# Engineering a nanobody against a TNase-like protein

An arginine projects from a strand of the TNase-like domain-containing protein of Actinomycetes, offering a binder both a long hydrocarbon stem and a positively charged tip. The surrounding site includes a valine-rich strand, loops and a helix bearing a glutamate.

Target sequence: MKALGGIATAAIAVLAAGGIKAALPGAPADPAGSEATATRVRVVVVLDGDTLRVEDLDGGDLGRVRLLGIDAPEVAHPPTPAECYSTEATEQLEQLAPVGSTVFLTTDIGQPDRDRYGRMLRYVDHAGTDAARELLAAGAARVYDTDQQLARETDFAAAAQDAHGAETGLWGNC

Starting nanobody: DVQLQESGGGLVQAGGSLRLSCAASGSISSFMLMGWWRQAPGKEREFVARIMIGGSTLLADSVKGRFTISIDSAENTLALQMNRLKPEDTAVYYCFAYDDDLYWGQGTQVTVSS

Structure prediction before any mutation:
């Protein structure tokens, strides 16, 4: 008599039985969505809810950073008016990555280093807090889809879904 | 070529007021934002305030309620009104502007005596 309320896990394990072969080393297997280098920089300007300007710690201009994985409402670019919630998103990023503070920029191996406008594509961490994730959680930005999965995609998707369901930020005010 | 020139610095007693101005060689309305940083002797540069083209302002916590940032379009100047000055406000104050490039003024000294 067998009563097994089991969880059936269909795991296909592929076993490669093999001796060591002399092969050219392949590129390290960095899966899509892997993070790599973190660099300390100083925030000089917050331009909008997903873009800031930074300098190295010696005061050398490093240019613009575009936050990976989010799309914040655009500020006014006359004659184009501001999108709803753009001021709030900008202020939120200023709180999360304060002007004058140092932050960490982290690359994602599966993403380009820079976009076609020359902006560095980075995660921005300040005091252990991911600015993009917090903007999503506050309803200050939307998830931006990428061709390759982001290293932080699961956390971003969860934060955005919670903000949307709670009608937080732009979800309740736009 | 954009040039920024600060003025209005000087010596003032604690509790006093100063008004800094920043004149731009080009149209001030072409900038996305302008603002002020300061540097005291032996310290790193510190953000003070900025104003965006749409009028939104941000002030550092250390100056909120005492300083006001504004743009005078007719005079083509940025201003920083500094009230209830404290000795810790003593610094060189730098104007900055941003429009794809970042521009800095040469600075003006503010000294607050106790």
């Amino acid at each position: 008599m067998k009563a097994l309320g089991g969880i059936a896990t269909a795991a296909i394990a592929v076993l490669a039985a093999g001796g060591i072969k002399a092969a050219l080393p392949g590129a390290p297997a960095d899966p899509a969505g892997s993070e790599a280098t973190a660099t300390r920089v100083r925030v000089v300007v917050v331009l909008d809810g997903d873009t800031l300007r930074v300098e190295d710690l010696d005061g050398g201009d490093l240019g613009r950073v575009r936050l990976l994985g989010i799309d914040a409402p655009e500020v006014a670019h006359p004659p184009t008016p501001a999108e709803c919630y753009s001021t709030e998103a900008t202020e939120q990023l200023e709180q999360l990555a304060p002007v004058g503070s140092t932050v960490f920029l982290t690359t994602d191996i599966g993403q380009p280093d820079r976009d076609r406008y020359g902006r560095m594509l980075r995660y921005v961490d300040h005091a252990g807090t991911d600015a993009a994730r917090e903007l999503l959680a506050a309803g200050a930005a939307r998830v931006y889809d990428t061709d390759q999965q982001l290293a932080r995609e699961t956390d971003f998707a969860a934060a955005a879904q919670d903000a949307h369901g709670a009608e937080t930020g732009l979800w309740g005010n736009c | 070529d954009v040039q920024l020139q600060e003025s209005g610095g000087g010596l003032v007693q604690a509790g006093g007021s100063l008004r800094l101005s920043c004149a731009a060689s080009g149209s001030i309305s072409s900038f996305m934002l302008m603002g002020w940083w300061r540097q005291a002797p032996g310290k790193e540069r510190e953000f003070v305030a900025r104003i965006m083209i749409g009028g939104s302002t941000l002030l550092a916590d250390s100056v909120k309620g005492r300083f006001t940032i504004s743009i005078d379009s007719a005079e083509n100047t940025l201003a920083l009104q500094m009230n209830r000055l404290k000795p810790e406000d003593t610094a060189v104050y730098y104007c900055f502007a941003y429009d794809d490039d970042l521009y800095w003024g040469q600075g003006t000294q503010v000294t607050v005596s106790s």

All structures and effects on binding described here came from computational prediction, not from laboratory measurement. Each step altered the incumbent, meaning the best design so far. Changed positions always belong to the nanobody, and numbering runs sequentially along each chain instead of following an antibody convention.

In the starting model, the nanobody's CDR1 and CDR3 loops met the target's strands, while CDR2 reached the helix. Framework residues W37 and F47 lay against target V99, and framework E44 and R45 paired with target R42 and E55, respectively.

## Step 1. Position 50

Changing R to V at position 50 was predicted to be strongly deleterious. R50, in CDR2, had formed a salt bridge with E94 on the target's helix, and without it the nanobody could not be placed reliably. Valine is short and uncharged, so it probably lacked both the reach and the attraction needed there.

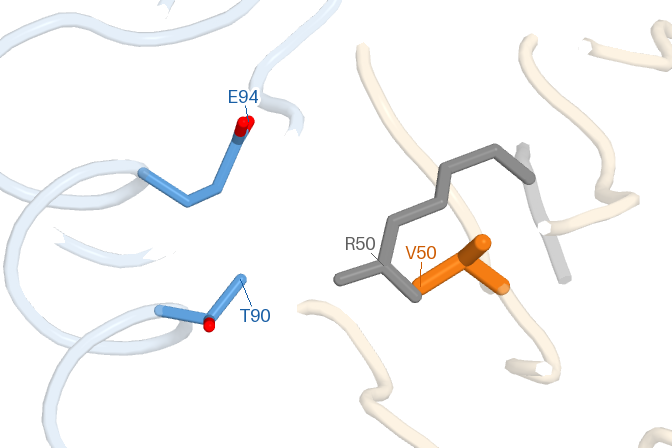
R to V at position 50, with the old side chain in gray, the new one in orange and target T90 and E94 in blue. Throughout, dashed lines are the polar contacts of just the one model drawn; the description keeps to bonds found in a majority of the models.

## Step 2. Position 58

The change of L to H at position 58 ranked worse than the incumbent. L58, also in CDR2, had rested against target E94, whereas histidine found no lasting partner. Its flat, polar ring may have fitted the glutamate's stem less well.

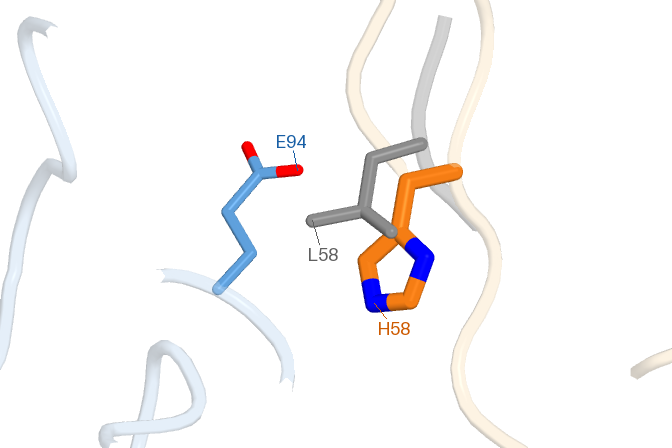
L to H at position 58, beside target E94.

## Step 3. Positions 33, 98 and 100

Together, L to T at position 33, Y to W at position 98 and D to N at position 100 ranked far worse. In CDR1, L33 had touched target V45. In CDR3, Y98 had covered target L47 and R53, and D100 had made a backbone hydrogen bond to that arginine. No dependable complex emerged, leaving reduced hydrophobicity, added bulk and lost charge all as possible causes.

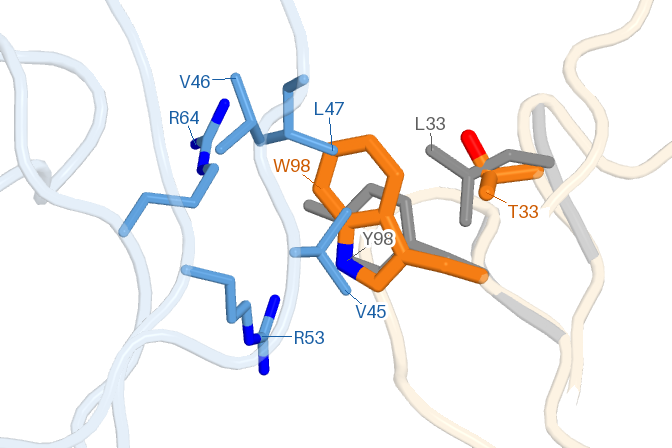
Y to W at position 98 and L to T at position 33, overlaid on the earlier pose near target V45, L47 and R53.

## Step 4. Position 33

Changing L to V at position 33 was predicted to be beneficial. Valine preserved the contact with target V45, and nanobody W104 gained one with target V44. A shorter hydrophobic side chain may have let the nanobody settle closer to the strand. The V33 design became the incumbent.

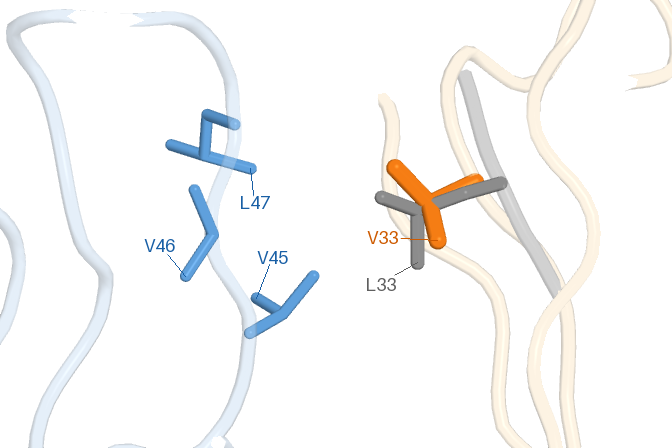
L to V at position 33, with target V45, V46 and L47.

## Step 5. Positions 58, 98 and 102

This step combined L to V at position 58, Y to V at position 98 and L to E at position 102, and was far inferior by the score. L58 had leaned on target E94, Y98 on target L47 and R53, and CDR3's L102 on R53 as well. The variant's placement was uncertain. The smaller valines may have left gaps, but no single change could be blamed.

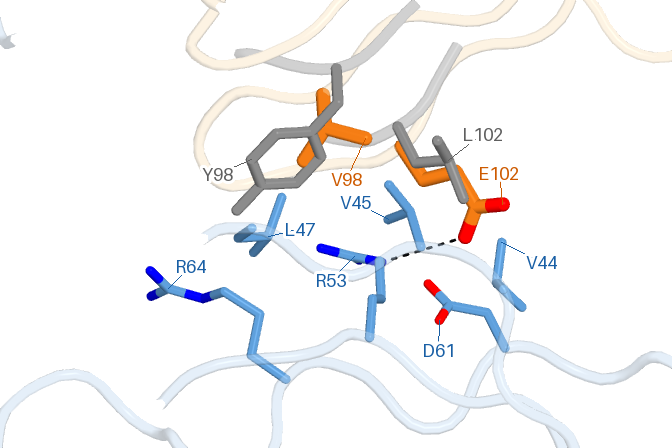
L to E at position 102 and Y to V at position 98, near target L47, R53 and D61.

## Step 6. Positions 52, 56 and 102

M to I at position 52, S to N at position 56 and L to Y at position 102 were jointly predicted to destabilize the complex greatly. In CDR2, M52 had only grazed target V46, L47 and T90, and S56 had brushed target E91. L102 had sat against target R53. The new model was too uncertain to interpret, and these modest contacts did not explain so large a loss.

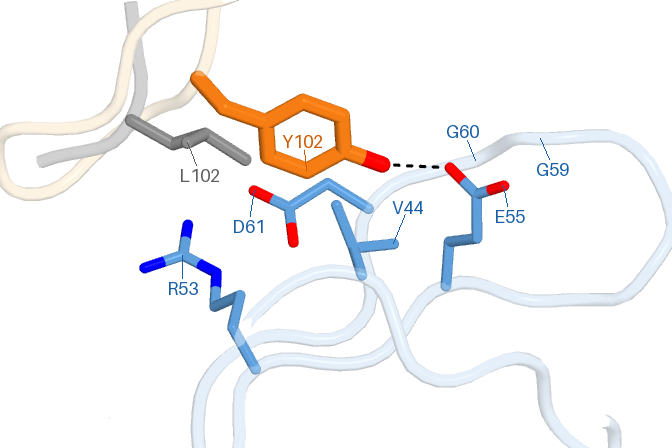
L to Y at position 102, among target V44, R53, E55 and D61.

## Step 7. Position 58

With L to I at position 58, the design ranked worse. Isoleucine still met target E94, and nanobody M52 gained contact with target T90, but L102 lost its contact with target R53. Branching nearer the backbone may have subtly altered how the nanobody sat. Leucine was retained.

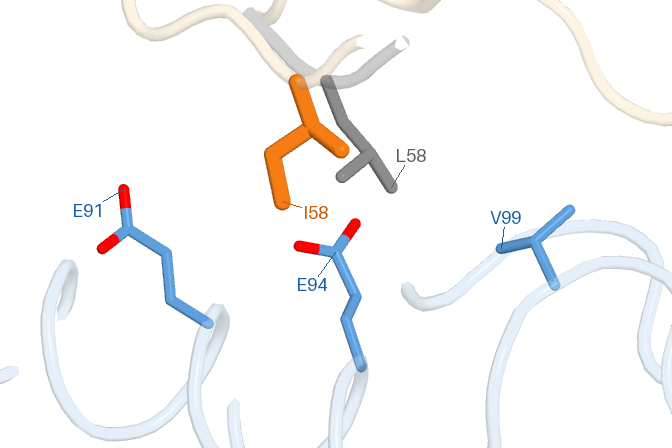
L to I at position 58, with target E91, E94 and V99.

## Step 8. Positions 32, 58 and 98

Together, M to H at position 32, L to N at position 58 and Y to E at position 98 ranked far better. E98 kept tyrosine's packing against target L47 and R53 while adding salt bridges to target R53 and R64. N58 stayed against target E94 and added a hydrogen bond to it. In CDR1, M32 had rested on target H77, whereas H32 only skimmed H77 and R64.

Elsewhere, nanobody D100 gained a salt bridge with target R64, M52 packed against target L47, and L102 reached target D61. Placing an acid by two arginines was a plausible source of the gain, although this step did not isolate it. All three changes entered the incumbent.

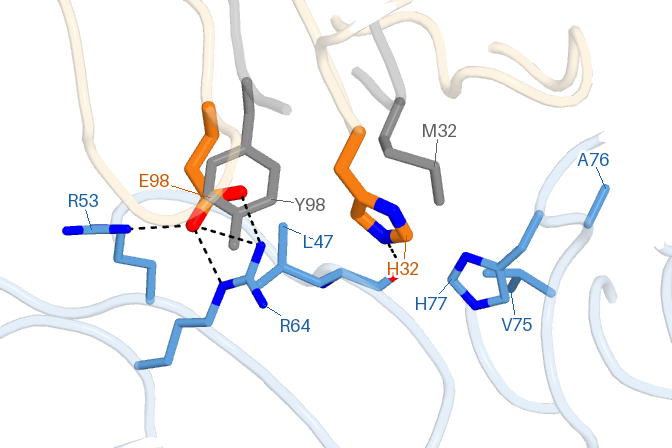
Y to E at position 98 and M to H at position 32, with target L47, R53, R64 and H77.

## Step 9. Position 99

Changing D to E at position 99 was predicted to be neutral. This CDR3 residue kept its backbone hydrogen bond to target R64, which suggested that side-chain length mattered little. Neighboring D100 lost its salt bridge to that arginine without evident cost. The incumbent kept D99.

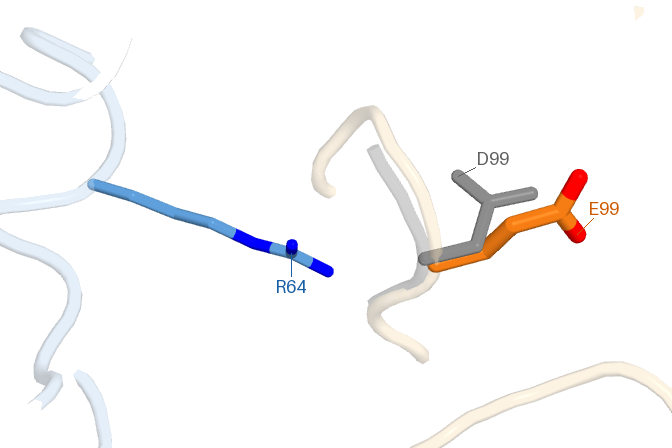
D to E at position 99, beside target R64.

## Step 10. Positions 32, 58 and 99

The combination of H to D at position 32, N to D at position 58 and D to P at position 99 was predicted to be strongly deleterious. H32 had made only glancing contacts, but N58 had hydrogen-bonded to target E94, and D99 had made a backbone bond to target R64. No trustworthy arrangement was found. Aspartate at 58 might have repelled E94, and proline might have distorted the CDR3 backbone.

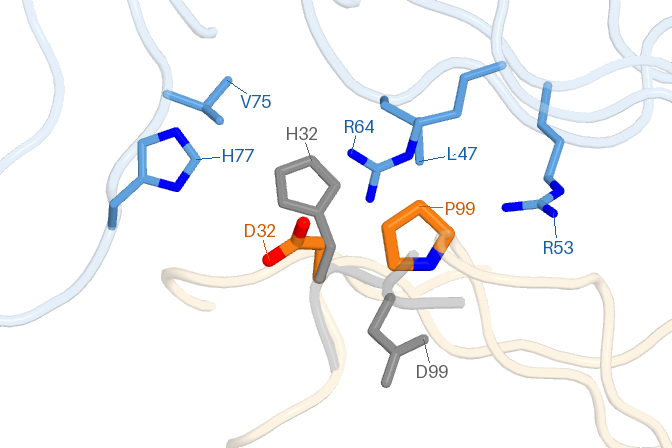
H to D at position 32 and D to P at position 99, overlaid on the earlier pose near target R53, R64 and H77.

## Step 11. Positions 54, 96 and 102

A variant carrying G to E at position 54, F to M at position 96 and L to K at position 102 ranked far worse. G54 in CDR2 had lightly touched target A76, F96 in CDR3 had lain on target V45, and L102 had contacted target R53 and D61. The binding geometry was now unresolved. Lysine near an arginine, or the loss of a flexible glycine, could have contributed.

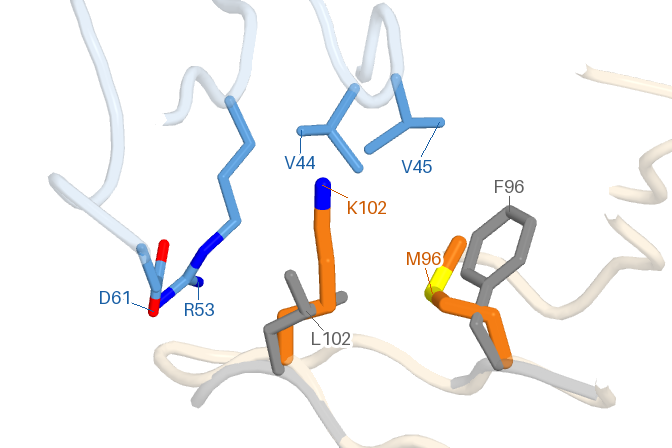
L to K at position 102 and F to M at position 96, overlaid on the earlier pose near target V44, V45, R53 and D61.

## Step 12. Positions 96, 101 and 102

Changing F to L at position 96, D to S at position 101 and L to Y at position 102 gave a design far inferior by the score. L96 still met target V45, and position 101 remained peripheral. Y102 kept leucine's partners, adding contact with target V44 and a hydrogen bond to target E55.

However, the nanobody shifted. Its V33 and M52 gained target L47 and V75, respectively, but W37 left target V44, I53 left target P78, and R45 lost its salt bridge to target E55. The new contacts apparently did not repay those losses.

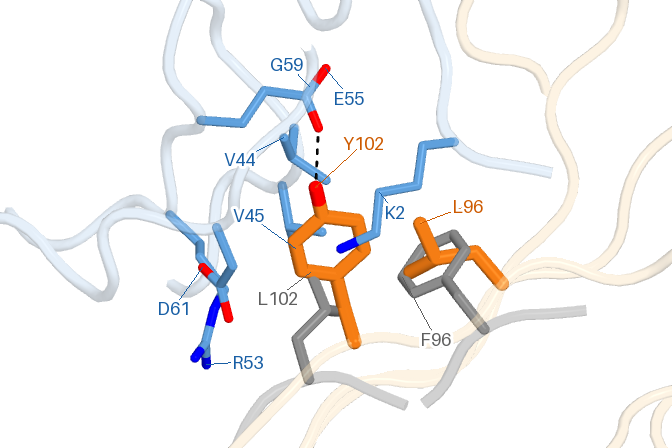
L to Y at position 102 and F to L at position 96, with target V44, V45, R53, E55 and D61.

## Step 13. Positions 32, 33 and 98

H to M at position 32, V to L at position 33 and E to Y at position 98 restored three starting residues and were predicted to destabilize the complex greatly. M32 regained target H77, and L33 still touched target V45. Y98 covered target L47 and R53 but could not replace glutamate's salt bridges. Nanobody D100 also lost its bridge to target R64, while M52 and F96 parted from target L47 and V45. Since N58 remained, it seemed insufficient by itself to explain the gain in step 8.

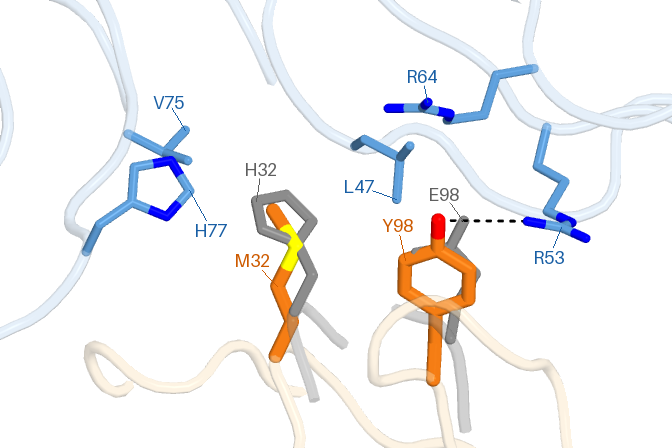
E to Y at position 98 and H to M at position 32, with target L47, R53, R64 and H77.

## Step 14. Positions 96, 99 and 100

Together, F to L at position 96, D to R at position 99 and D to T at position 100 ranked about level with the incumbent, which was retained. L96 gave up target V45 and only brushed V44, while nanobody V33 and E98 gained target L47 and V45, respectively. T100 lost the salt bridge to target R64 but kept the backbone hydrogen bond to R53, and R99 made backbone bonds to both arginines. Reliance on the backbone probably explained why so large a change in charge was tolerated.

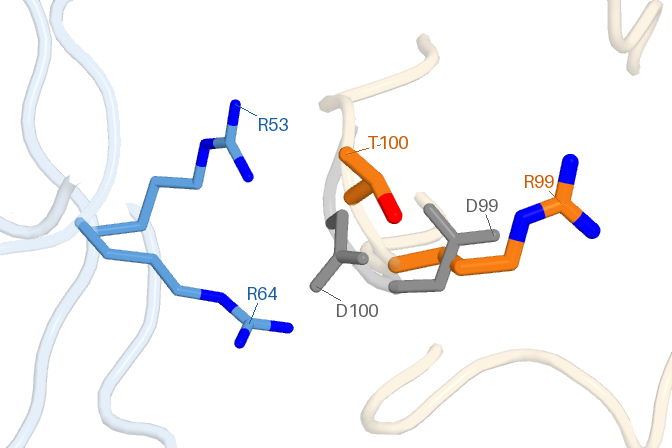
D to T at position 100 and D to R at position 99, beside target R53 and R64.

## Step 15. Positions 50, 98 and 99

This step joined R to Q at position 50, E to K at position 98 and D to N at position 99, and ranked far worse. It removed the charges that had paired R50 with target E94 and E98 with target R53 and R64. The complex could not be modelled with confidence, so the fate of the backbone bond at position 99 was unknown. Lysine facing two arginines probably added repulsion.

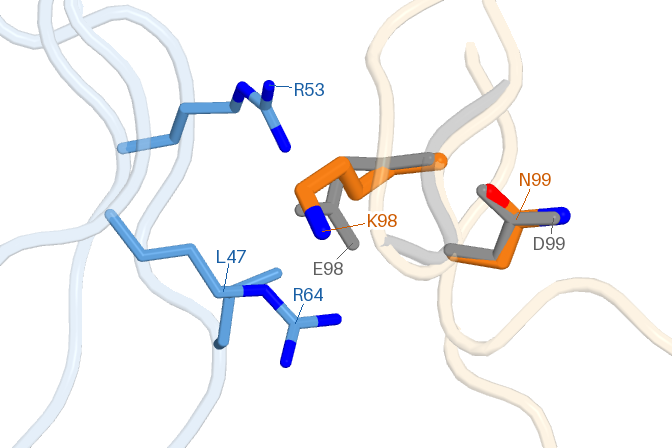
E to K at position 98 and D to N at position 99, overlaid on the earlier pose near target L47, R53 and R64.

## Step 16. Positions 52, 53 and 58

A variant carrying M to F at position 52, I to P at position 53 and N to L at position 58 was superior by the score. F52 kept methionine's contact with target L47 and also reached target T90. P53 had no stable partner where isoleucine had met target P78, and L58 lay against target E94 without asparagine's hydrogen bond. An aromatic ring spanning strand and helix, perhaps helped by a stiffer loop, may have outweighed these losses. All three changes were carried forward.

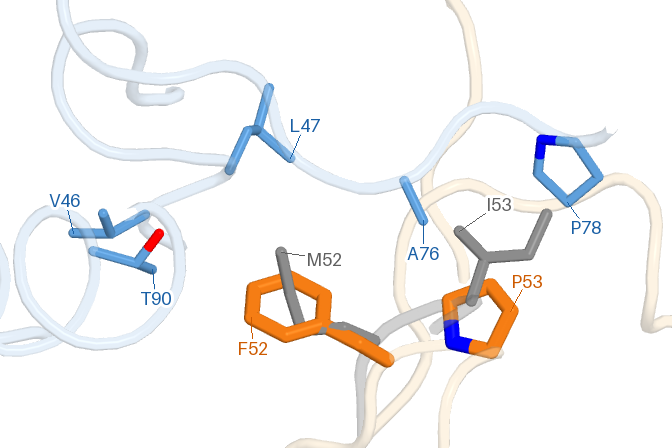
M to F at position 52 and I to P at position 53, with target L47, P78 and T90.

## Step 17. Positions 32, 33 and 53

Changing H to F at position 32, V to L at position 33 and P to I at position 53 was predicted to be strongly deleterious. Where H32 had grazed target R64, F32 rested on target H77. L33 touched target L47 as well as V45, and position 53 still lacked a steady partner. Nanobody F96 lost target V45, as in step 13, suggesting that the larger leucine might have hindered nearby packing.

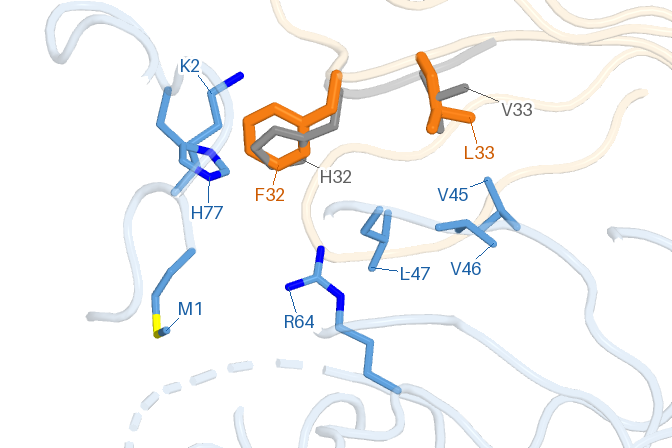
H to F at position 32 and V to L at position 33, with the old binder overlaid on the new pose near target V45, L47 and H77.

## The resulting design

The best design was that of step 16, which ranked far better than the start and had a confidently predicted interface. It differed from the starting nanobody by H32, V33, F52, P53 and E98.

Final sequence: DVQLQESGGGLVQAGGSLRLSCAASGSISSFHVMGWWRQAPGKEREFVARIFPGGSTLLADSVKGRFTISIDSAENTLALQMNRLKPEDTAVYYCFAEDDDLYWGQGTQVTVSS

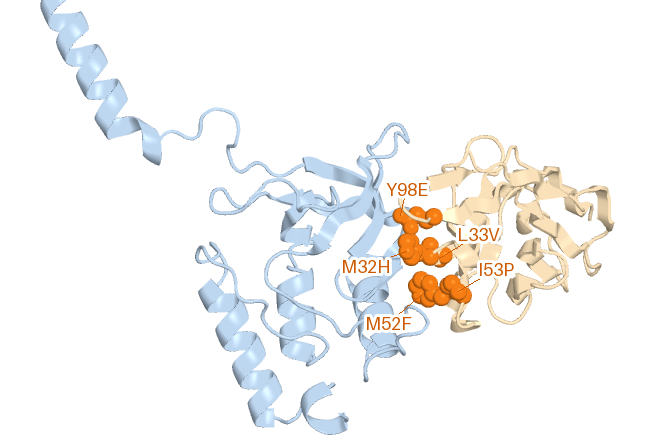
The final complex, with the target in pale blue, the nanobody in pale orange and side chains that differ from the start as orange spheres.

## What this target wants from a binder

The predictions favored complementary charges around a hydrophobic center. Nanobody R50 paired with target E94, and E98 with target R53 and R64, although glutamate's benefit was seen only alongside other changes. Framework E44 and R45 supplied further salt bridges, while W37, F47 and W104 covered target valines. These framework positions were never varied.

For packing, the models favored a compact valine at position 33 against target V45 and, in combination with P53 and L58, phenylalanine at 52 between target L47 and T90. At 58, leucine ranked above histidine and isoleucine, while asparagine appeared in a favorable combination. Leucine seemed to suit 102, though its replacements were never tested alone. Positions 99 and 100 bonded through the backbone and accepted several side chains.

The predictions argued against removing the positive charge at 50 or returning to leucine at 33 and, less directly, against a positive charge at 98, an acid at 58 or proline at 99. Extra local contacts were no guarantee of better predicted binding when established ones were lost elsewhere.